# Nanobody variants against an ArsR family transcriptional regulator

The target was a DNA-binding transcriptional regulator of the ArsR family.

Target sequence: MVEQEPDDLDLDAVFQALSHPIRRSILEQLTDGPESVSDLAEPHDVSLPAISKHLRVLEDAGLIDVTKDGTVRRCHLDAVPLSAAFGWLTQYRVFWEDRLDALANHLENENQ

Starting nanobody: EVQLVESGGGLVQPGGSLTLSCAASGSIWGILLMAWYRQAPGKKRELVAEIFSHGEINYMDSVKGRFTISRDNAKNSVYLQMNSLRAEDTAVYYCAAATLRNETFAKSHWGQGTLVTVSS

Modelled complex:
């Protein structure tokens, strides 16, 4: 079987989920590893029901998985749908070599 | 913060083979893409191969059929198997990763590079 893009990727759901700053911040928090719902809520000045609603949007888009760790629920980042959205956005850039040169120039400046 | 450590570079004869390895550590759960780039003296850095976390793989034309990129998710590592090496493949090879970043969607991270020399 030839491994290609997932057949059922819902880019609309992914981009809709990314359209809110709290949800983007939650995803970035999860890049450091799984977090409890209470720990994810703490940095945001919103109610627990509001955080739970954001988490549901992320979960429905496939961007997080929620598991039980004893009595505690933990959120796990699933980067696969994000990687597919990223791939869709950057396929244009692969055809335009000037954008790859811009990335390489950034690396040289960061090594200063 | 993501750290990338390359290994496996060295001196090989034309027609030989070499495997490069890159281990990722740190804030790895947001990795969207890992890639190998190379830069020969006096030339622009160029993409050699990339592998997305969703499984898509791309190669530059000149290495297709000779190089294979693969990923070991358990070790958070990516590999570049290089076969049928030519003098033109001589370069410093860099591992790169794109990770999720709130303000810019993604941020690039780079290793220090590993030298591959193809010479008689």
């Amino acid at each position: 079987m030839v491994e290609q893009e997932p057949d059922d990727l819902d880019l609309d759901a992914v981009f809709q989920a990314l359209s809110h700053p709290i949800r983007r911040s939650i995803l970035e928090q999860l890049t450091d590893g799984p977090e409890s719902v209470s720990d994810l809520a703490e940095p945001h000045d919103v109610s627990l029901p509001a955080i739970s609603k954001h988490l549901r949007v992320l979960e429905d888009a496939g961007l997080i998985d929620v598991t039980k760790d004893g009595t505690v629920r933990r959120c796990h980042l699933d980067a696969v749908p994000l990687s597919a959205a990223f791939g869709w956005l950057t396929q244009y850039r692969v055809f335009w070599e000037d954008r790859l040169d811009a990335l390489a120039n950034h690396l040289e400046n960061e090594n200063q | 913060e993501v750290q990338l450590v390359e290994s496996g570079g060295g001196l090989v004869q034309p027609g030989g083979s070499l495997t490069l390895s890159c281990a990722a550590s740190g804030s790895i759960w947001g990795i969207l893409l890992m890639a190998w780039y190379r830069q020969a003296p006096g030339k622009k850095r160029e993409l050699v191969a990339e592998i997305f976390s969703h499984g898509e793989i791309n190669y530059m034309d000149s290495v297709k059929g000779r190089f294979t990129i693969s990923r070991d998710n358990a070790k958070n590592s990516v590999y570049l198997q290089m076969n049928s090496l030519r003098a033109e493949d001589t370069a410093v090879y860099y591992c790169a990763a794109a990770t999720l970043r709130n303000e810019t969607f993604a941020k690039s991270h780079w290793g220090q590079g590993t030298l591959v020399t193809v010479s008689s």

All structures and binding outcomes described here came from computational prediction, and none was measured.

## CDR2 at the target's Ser83 and Ala84

The first trial made the edit His54→Lys in the binder's CDR2 (numbering is sequential along each chain), and predicted binding was greatly reduced. His54 had rested against the target's Ser83 and Ala84, hydrogen bonding to the backbone of both and to the serine side chain. With lysine, the binder could not be placed reliably. A flexible, charged chain probably could not reproduce the bonding geometry of the compact ring.

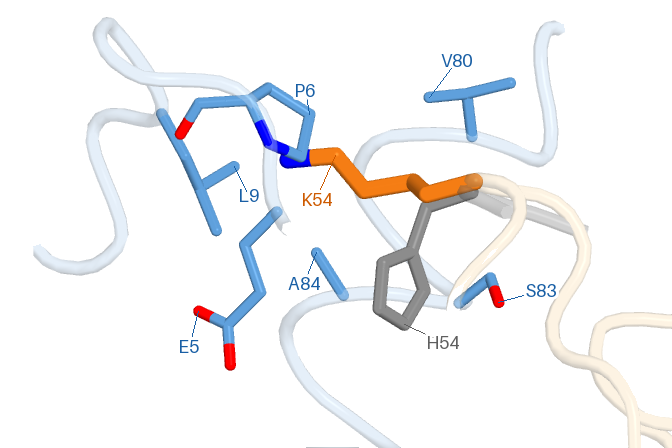
His54→Lys overlaid on the earlier pose near target Val80, Ser83 and Ala84, with the old side chain gray, the new one orange and target residues blue. Each close-up shows one of several predicted models, with close polar atoms joined by dashes; a bond that most other predictions lack is treated as absent in the text.

His54→Met also gave a far poorer predicted binder, again without a dependable pose. Methionine has similar bulk to histidine but cannot donate a side-chain hydrogen bond, which suggests that filling the space beside target Ser83 was not enough. The starting design remained the parent sequence, meaning the best so far and the basis for the next edit.

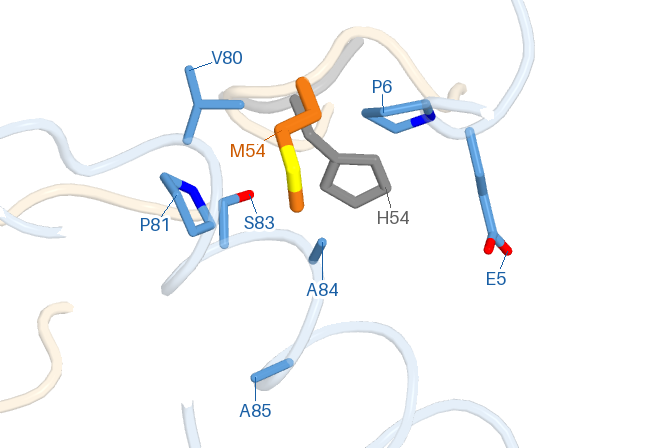
His54→Met overlaid on the parent pose near target Val80, Ser83 and Ala84.

## CDR3 and CDR1 along the target's helices

With Asn102→Gln in CDR3, predicted binding was essentially unchanged. Asn102 had leaned on target Arg24 and hydrogen bonded to it, while its backbone bonded to target Glu28. The longer glutamine lay against Arg24 and Ser25 and made neither bond, so those bonds were apparently dispensable or offset by the new packing. The edit was not kept.

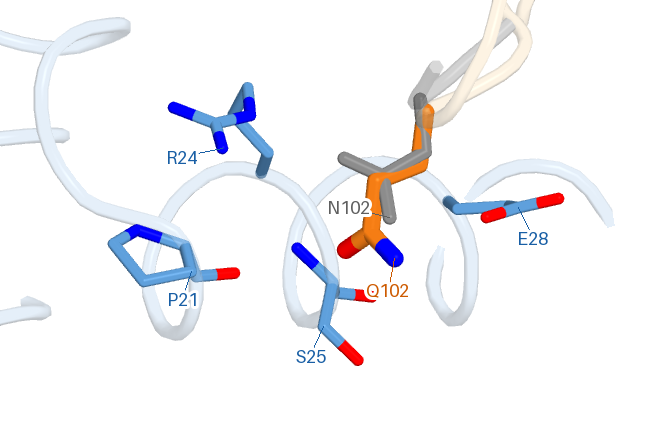
Asn102→Gln beside target Arg24, Ser25 and Glu28.

Ala106→Leu, further along CDR3, was predicted to be harmful. Leucine touched target Phe86 just as alanine had, but the binder's Ala98 lost its own contact with that ring. The larger side chain may have crowded a space that the two alanines had shared comfortably.

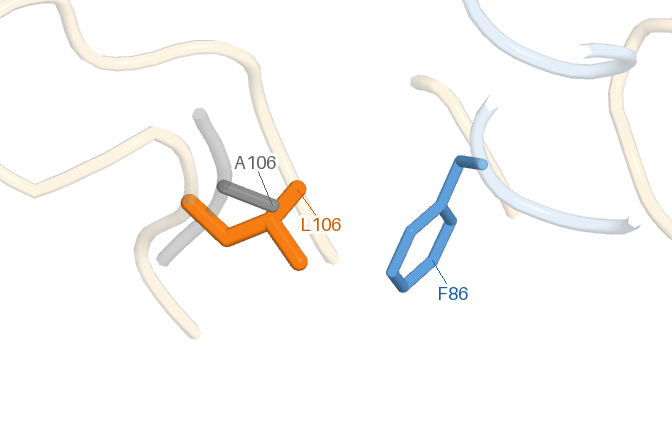
Ala106→Leu beside target Phe86.

In CDR1, Trp29→Tyr sharply reduced predicted binding. Trp29 had spread across the target's Thr31, Asp32 and Gly33, where a helix runs into a loop, and reached Leu77 on a strand. It also shared a main-chain hydrogen bond with Thr31. The variant had no trustworthy pose, so lost coverage from the smaller ring is only a tentative explanation for this parent sequence.

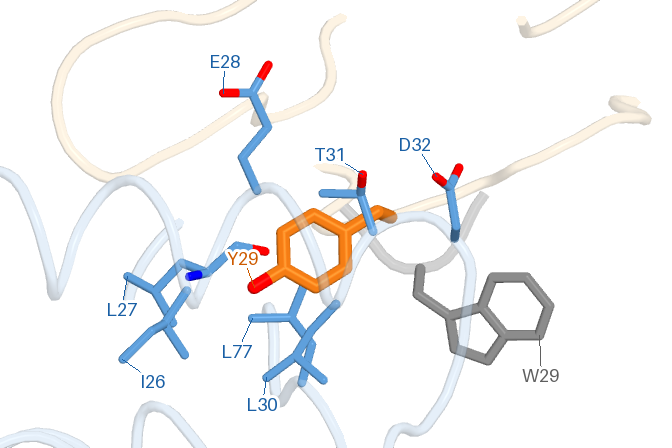
Trp29→Tyr overlaid on the parent pose near target Thr31, Asp32 and Leu77.

Back in CDR3, Asn102→Ala improved predicted binding. Alanine gave up the side-chain hydrogen bond to target Arg24, but it sat against both Arg24 and Glu28 and bonded to each through its backbone. Taken with the glutamine trial, this suggests that a small side chain let the loop's main chain settle against the helix. Ala102 became part of the parent sequence.

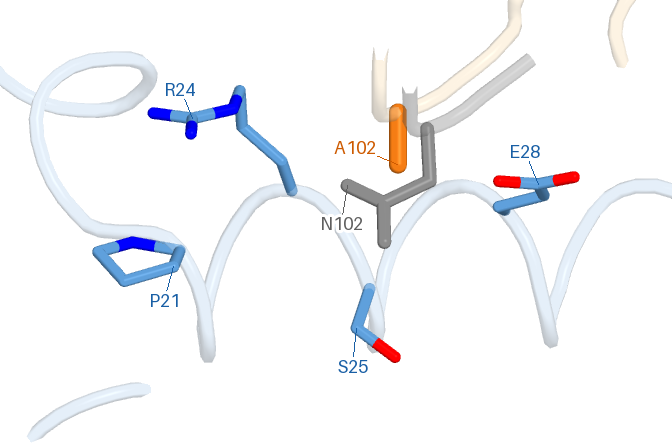
Asn102→Ala beside target Arg24, Ser25 and Glu28.

## CDR2 along the helix bearing the target's Gly87

The Phe52→Gln variant was a much poorer predicted binder. In the parent sequence, this CDR2 ring lay on target Gly87, whereas glutamine only grazed Gly87 and Ser83. Glycine leaves a shallow, exposed patch on a helix, and a flat aromatic ring probably covered it better than a flexible polar chain could.

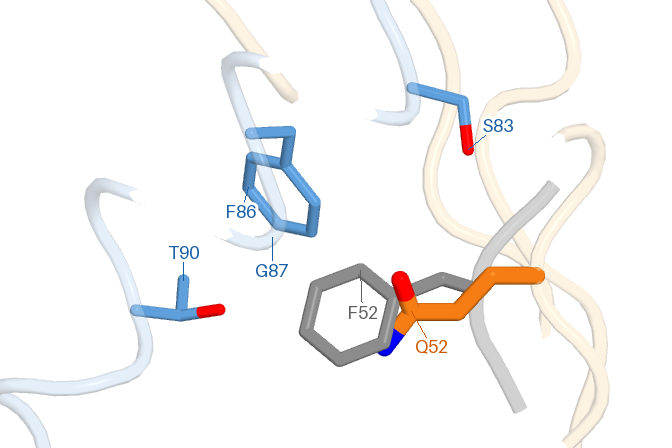
Phe52→Gln beside target Ser83, Phe86 and Gly87.

The neighbouring edit, Ser53→Thr, was predicted to be helpful. The backbone hydrogen bond to target Ser83 survived, and threonine added contacts with target Ala79 and Val80. Threonine is serine with an extra methyl group, which plausibly suited those small hydrophobic residues. Thr53 was carried forward alongside Ala102.

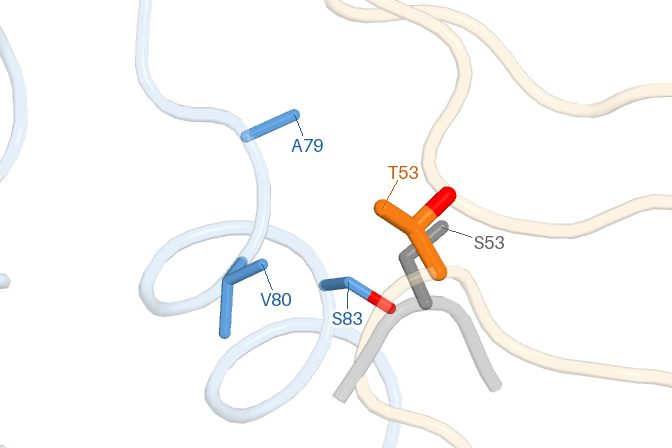
Ser53→Thr beside target Ala79, Val80 and Ser83.

## CDR1 at the target's Thr31, Asp32 and Phe86

Predicted binding was reduced by Trp29→Glu. Tryptophan had covered target Thr31, Asp32 and Gly33, but glutamate touched only Thr31 and lost the main-chain bond to it. The binder's Ser27 also came away from Thr31. Besides offering less surface, glutamate put a negative charge near target Asp32, which may have repelled it.

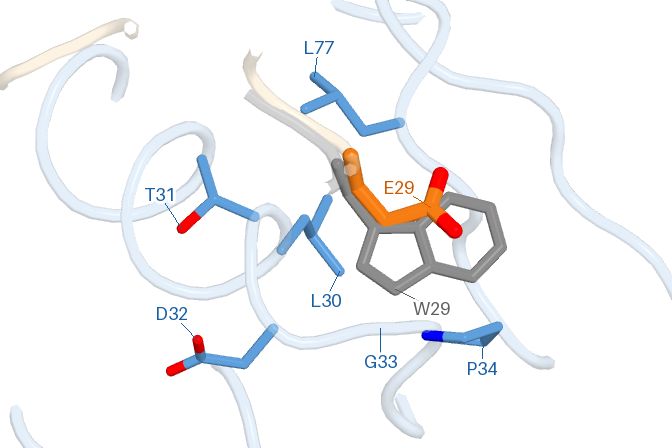
Trp29→Glu beside target Thr31, Asp32 and Gly33.

Leu33→Tyr was predicted to be harmless, though it brought no clear gain. Either side chain rested on target Phe86, so this CDR1 position seemed able to supply its hydrophobic contact with an aliphatic or an aromatic group. The parent sequence kept leucine.

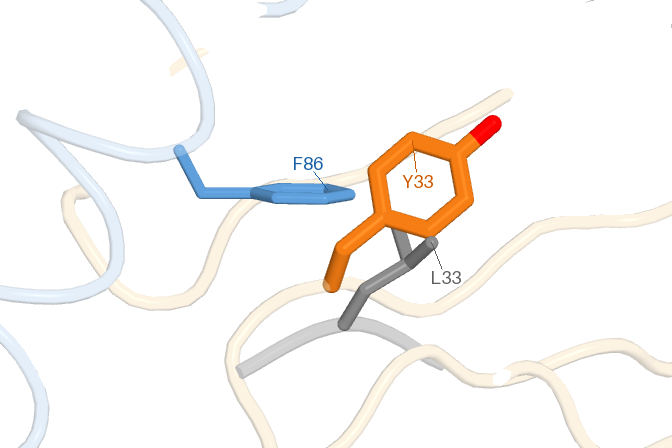
Leu33→Tyr beside target Phe86.

Trp29→Tyr was then tried on the parent sequence containing Thr53 and Ala102, and this time predicted binding was about unchanged. Tyrosine preserved the main-chain bond to target Thr31 and the contacts with Thr31, Asp32 and Gly33. Support elsewhere may have made the smaller ring tolerable, although neither intervening edit can be credited alone. Trp29 stayed, but the comparison showed how much an edit's outcome can depend on the surrounding sequence.

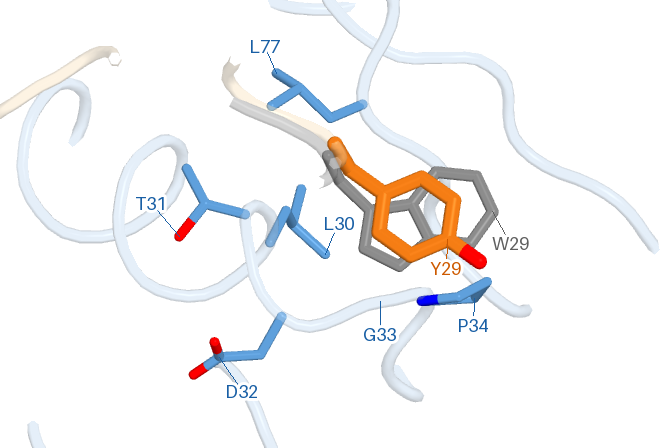
Trp29→Tyr beside target Thr31, Asp32 and Gly33.

Ser27→His, earlier in the same loop, made a poorer predicted binder. Like serine, histidine touched target Thr31 and hydrogen bonded to Asp32, and it added packing against Asp32. These contacts do not explain the decline.

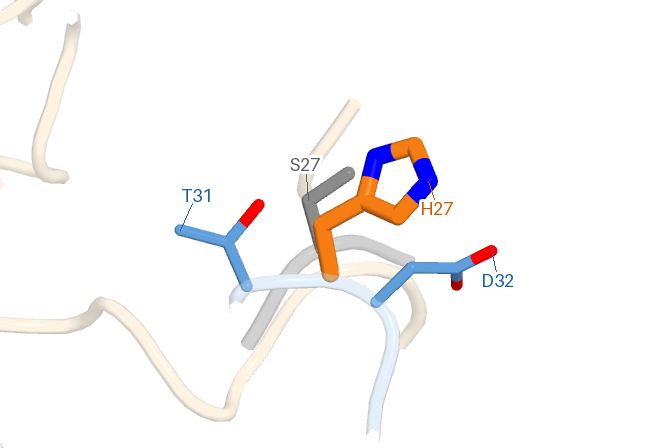
Ser27→His beside target Thr31 and Asp32.

## The loops around the target's hydrophobic face

The CDR3 edit Phe105→Arg was predicted to be very harmful. Phenylalanine had nestled among target Leu18, Ala85, Phe86 and Leu89, while arginine found no consistent partner and the binder moved on the target. Binder Trp29 lost its main-chain bond to Thr31, binder Ala102 lost its bond to Arg24, and binder Ser27 traded packing on Thr31 for Asp32. A charged group was probably too costly to bury in this nonpolar patch.

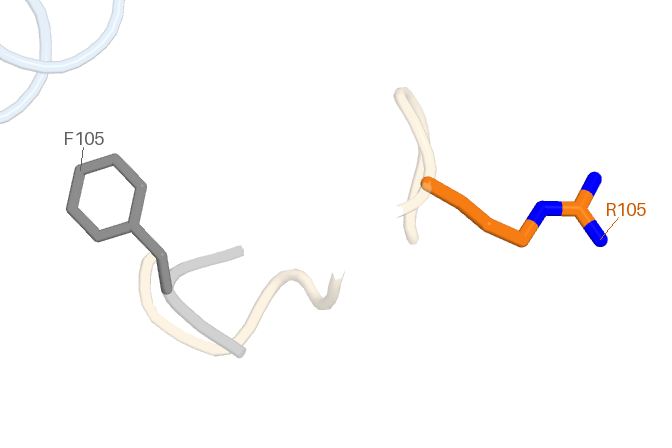
Phe105→Arg, with the parent binder overlaid on the variant's pose.

With Gly30→His in CDR1, predicted binding was again greatly reduced. Glycine had only brushed target Thr31 and Leu77. Histidine made fuller contact with Thr31, but binder Trp29 lost its main-chain bond there, and binder Ser27 lost both its Thr31 contact and its hydrogen bond to Asp32. Glycine's small size or backbone freedom likely allowed its neighbours to sit properly.

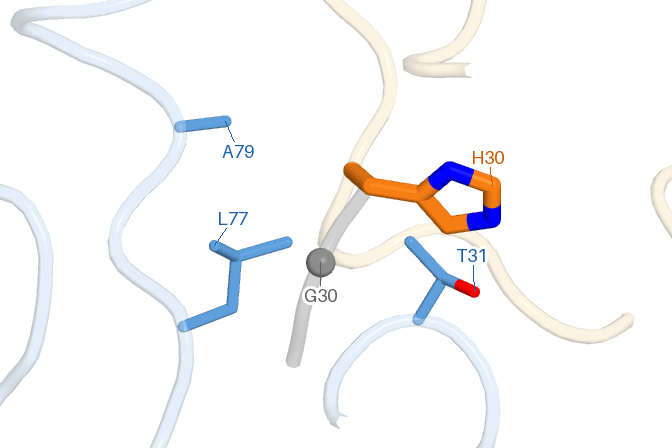
Gly30→His beside target Thr31, Leu77 and Ala79.

Phe52→Ile in CDR2 produced a far poorer predicted binder. The ring had covered target Phe86 and Gly87 in this parent sequence, while isoleucine met Ser83 instead. Binder Thr53 also shifted its packing from Ala79 and Val80 to Ser83, and binder Leu32 lost its backbone bond to that serine. Hydrophobicity alone seemed insufficient, perhaps because a branched chain lacks the ring's reach and flatness.

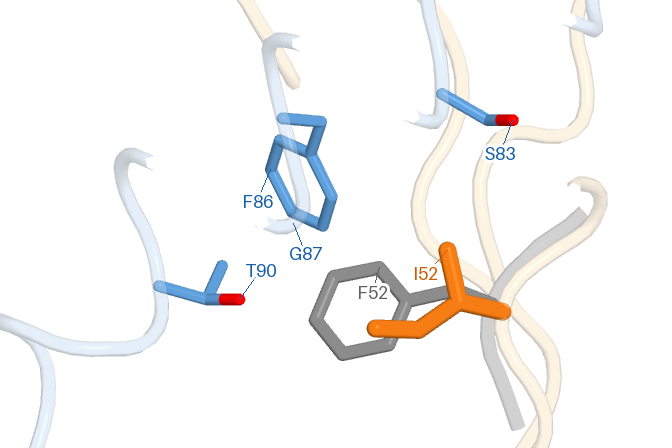
Phe52→Ile beside target Ser83, Phe86 and Gly87.

Leu100→Phe in CDR3 produced a better predicted binder. Leucine had contacted target Leu27, Thr31 and Leu82. Phenylalanine kept both leucines, let go of Thr31, and reached Leu18 and Glu28. The larger ring probably filled the hydrophobic space between the target's helices more completely, and Phe100 joined the parent sequence.

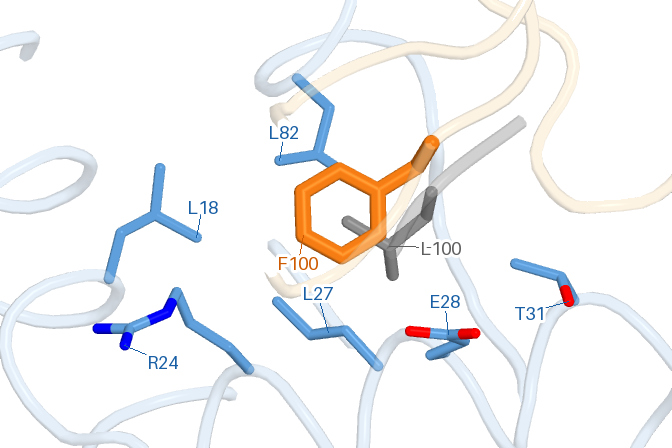
Leu100→Phe among target Leu18, Leu27, Glu28, Thr31 and Leu82.

Phe52→His was predicted to be strongly harmful. The phenyl ring had lain over target Phe86 and Gly87, and with histidine no reliable binding arrangement emerged. Histidine is flat and aromatic, but smaller and more polar. Together with glutamine and isoleucine, it pointed to a need for both ring shape and nonpolar character at this CDR2 position.

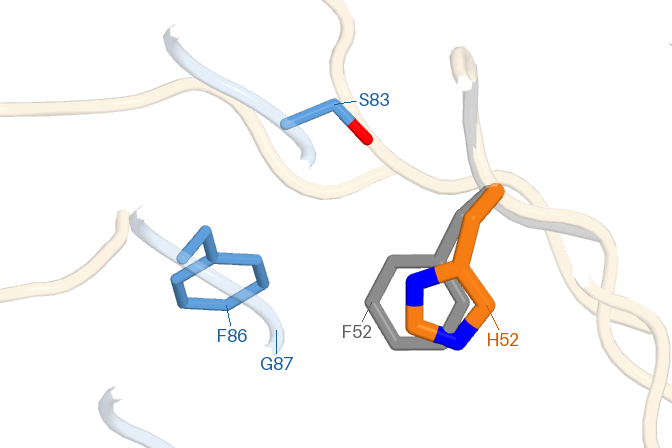
Phe52→His overlaid on the parent pose near target Ser83, Phe86 and Gly87.

After Leu32→Tyr in CDR1, predicted binding was much reduced. Leucine had fitted against target Leu82, Ser83 and Phe86, with a backbone hydrogen bond to Ser83. The variant's placement was too uncertain to interpret, but a longer, rigid ring ending in a hydroxyl may not have fitted that close to the helix.

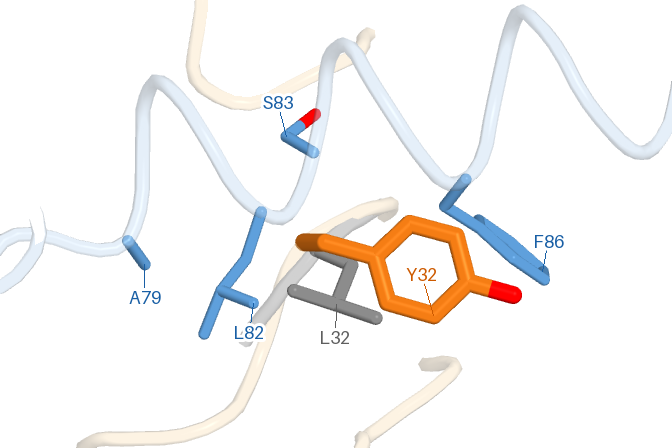
Leu32→Tyr overlaid on the parent pose near target Leu82, Ser83 and Phe86.

## CDR3 at the target's Glu28

Arg101→Ser left predicted binding roughly unchanged. Arginine had lain against target Glu28 and formed a salt bridge with it, whereas serine scarcely reached it and the binder's pose moved. The salt bridge apparently added little overall, as can happen when water competes for both charges. The parent sequence retained Arg101.

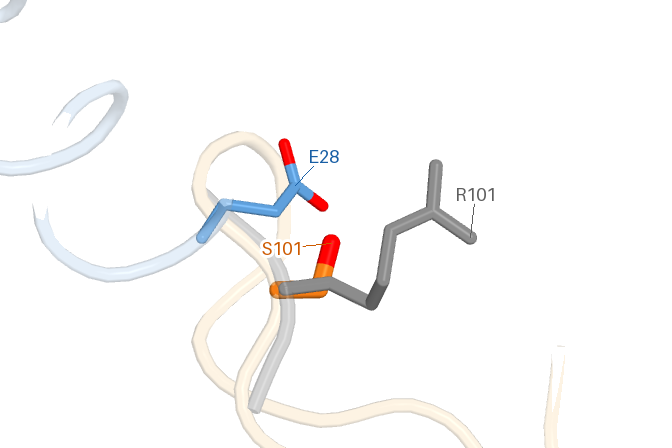
Arg101→Ser beside target Glu28.

## The interface as a whole

The best design combined Ser53→Thr, Leu100→Phe and Asn102→Ala. It was a far better predicted binder than the starting nanobody, and its interface was modelled with confidence.

Final nanobody: EVQLVESGGGLVQPGGSLTLSCAASGSIWGILLMAWYRQAPGKKRELVAEIFTHGEINYMDSVKGRFTISRDNAKNSVYLQMNSLRAEDTAVYYCAAATFRAETFAKSHWGQGTLVTVSS

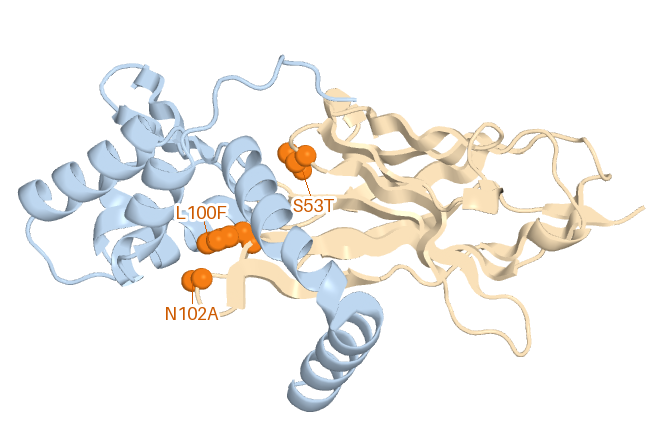
The final complex, with the target pale blue, the binder pale orange and the side chains that differ from the start as orange spheres.

The predictions favored well-fitted nonpolar side chains over the target's Leu18, Leu27, Leu82, Phe86, Gly87 and Leu89. On the binder, that meant phenylalanine at 52, 100 and 105, leucine at 32 and a small alanine at 106. Position 33 accepted leucine or tyrosine.

Around that core, they favored binder His54 for hydrogen bonding to target Ser83 and Ala84, Thr53 for reaching target Ala79 and Val80, and Ala102 for backbone bonds to target Arg24 and Glu28. At the target's Thr31 and Asp32, the preferred binder residues were Ser27, Gly30 and an aromatic at 29, where tryptophan was more dependable than tyrosine. The salt bridge from binder Arg101 appeared optional.

The edits to avoid, by these predictions, were charged replacements at binder positions 29, 54 and 105, extra bulk at 27, 30, 32 and 106, and substitutes that matched only one property of the original, such as the size of His54 or the hydrophobicity of Phe52.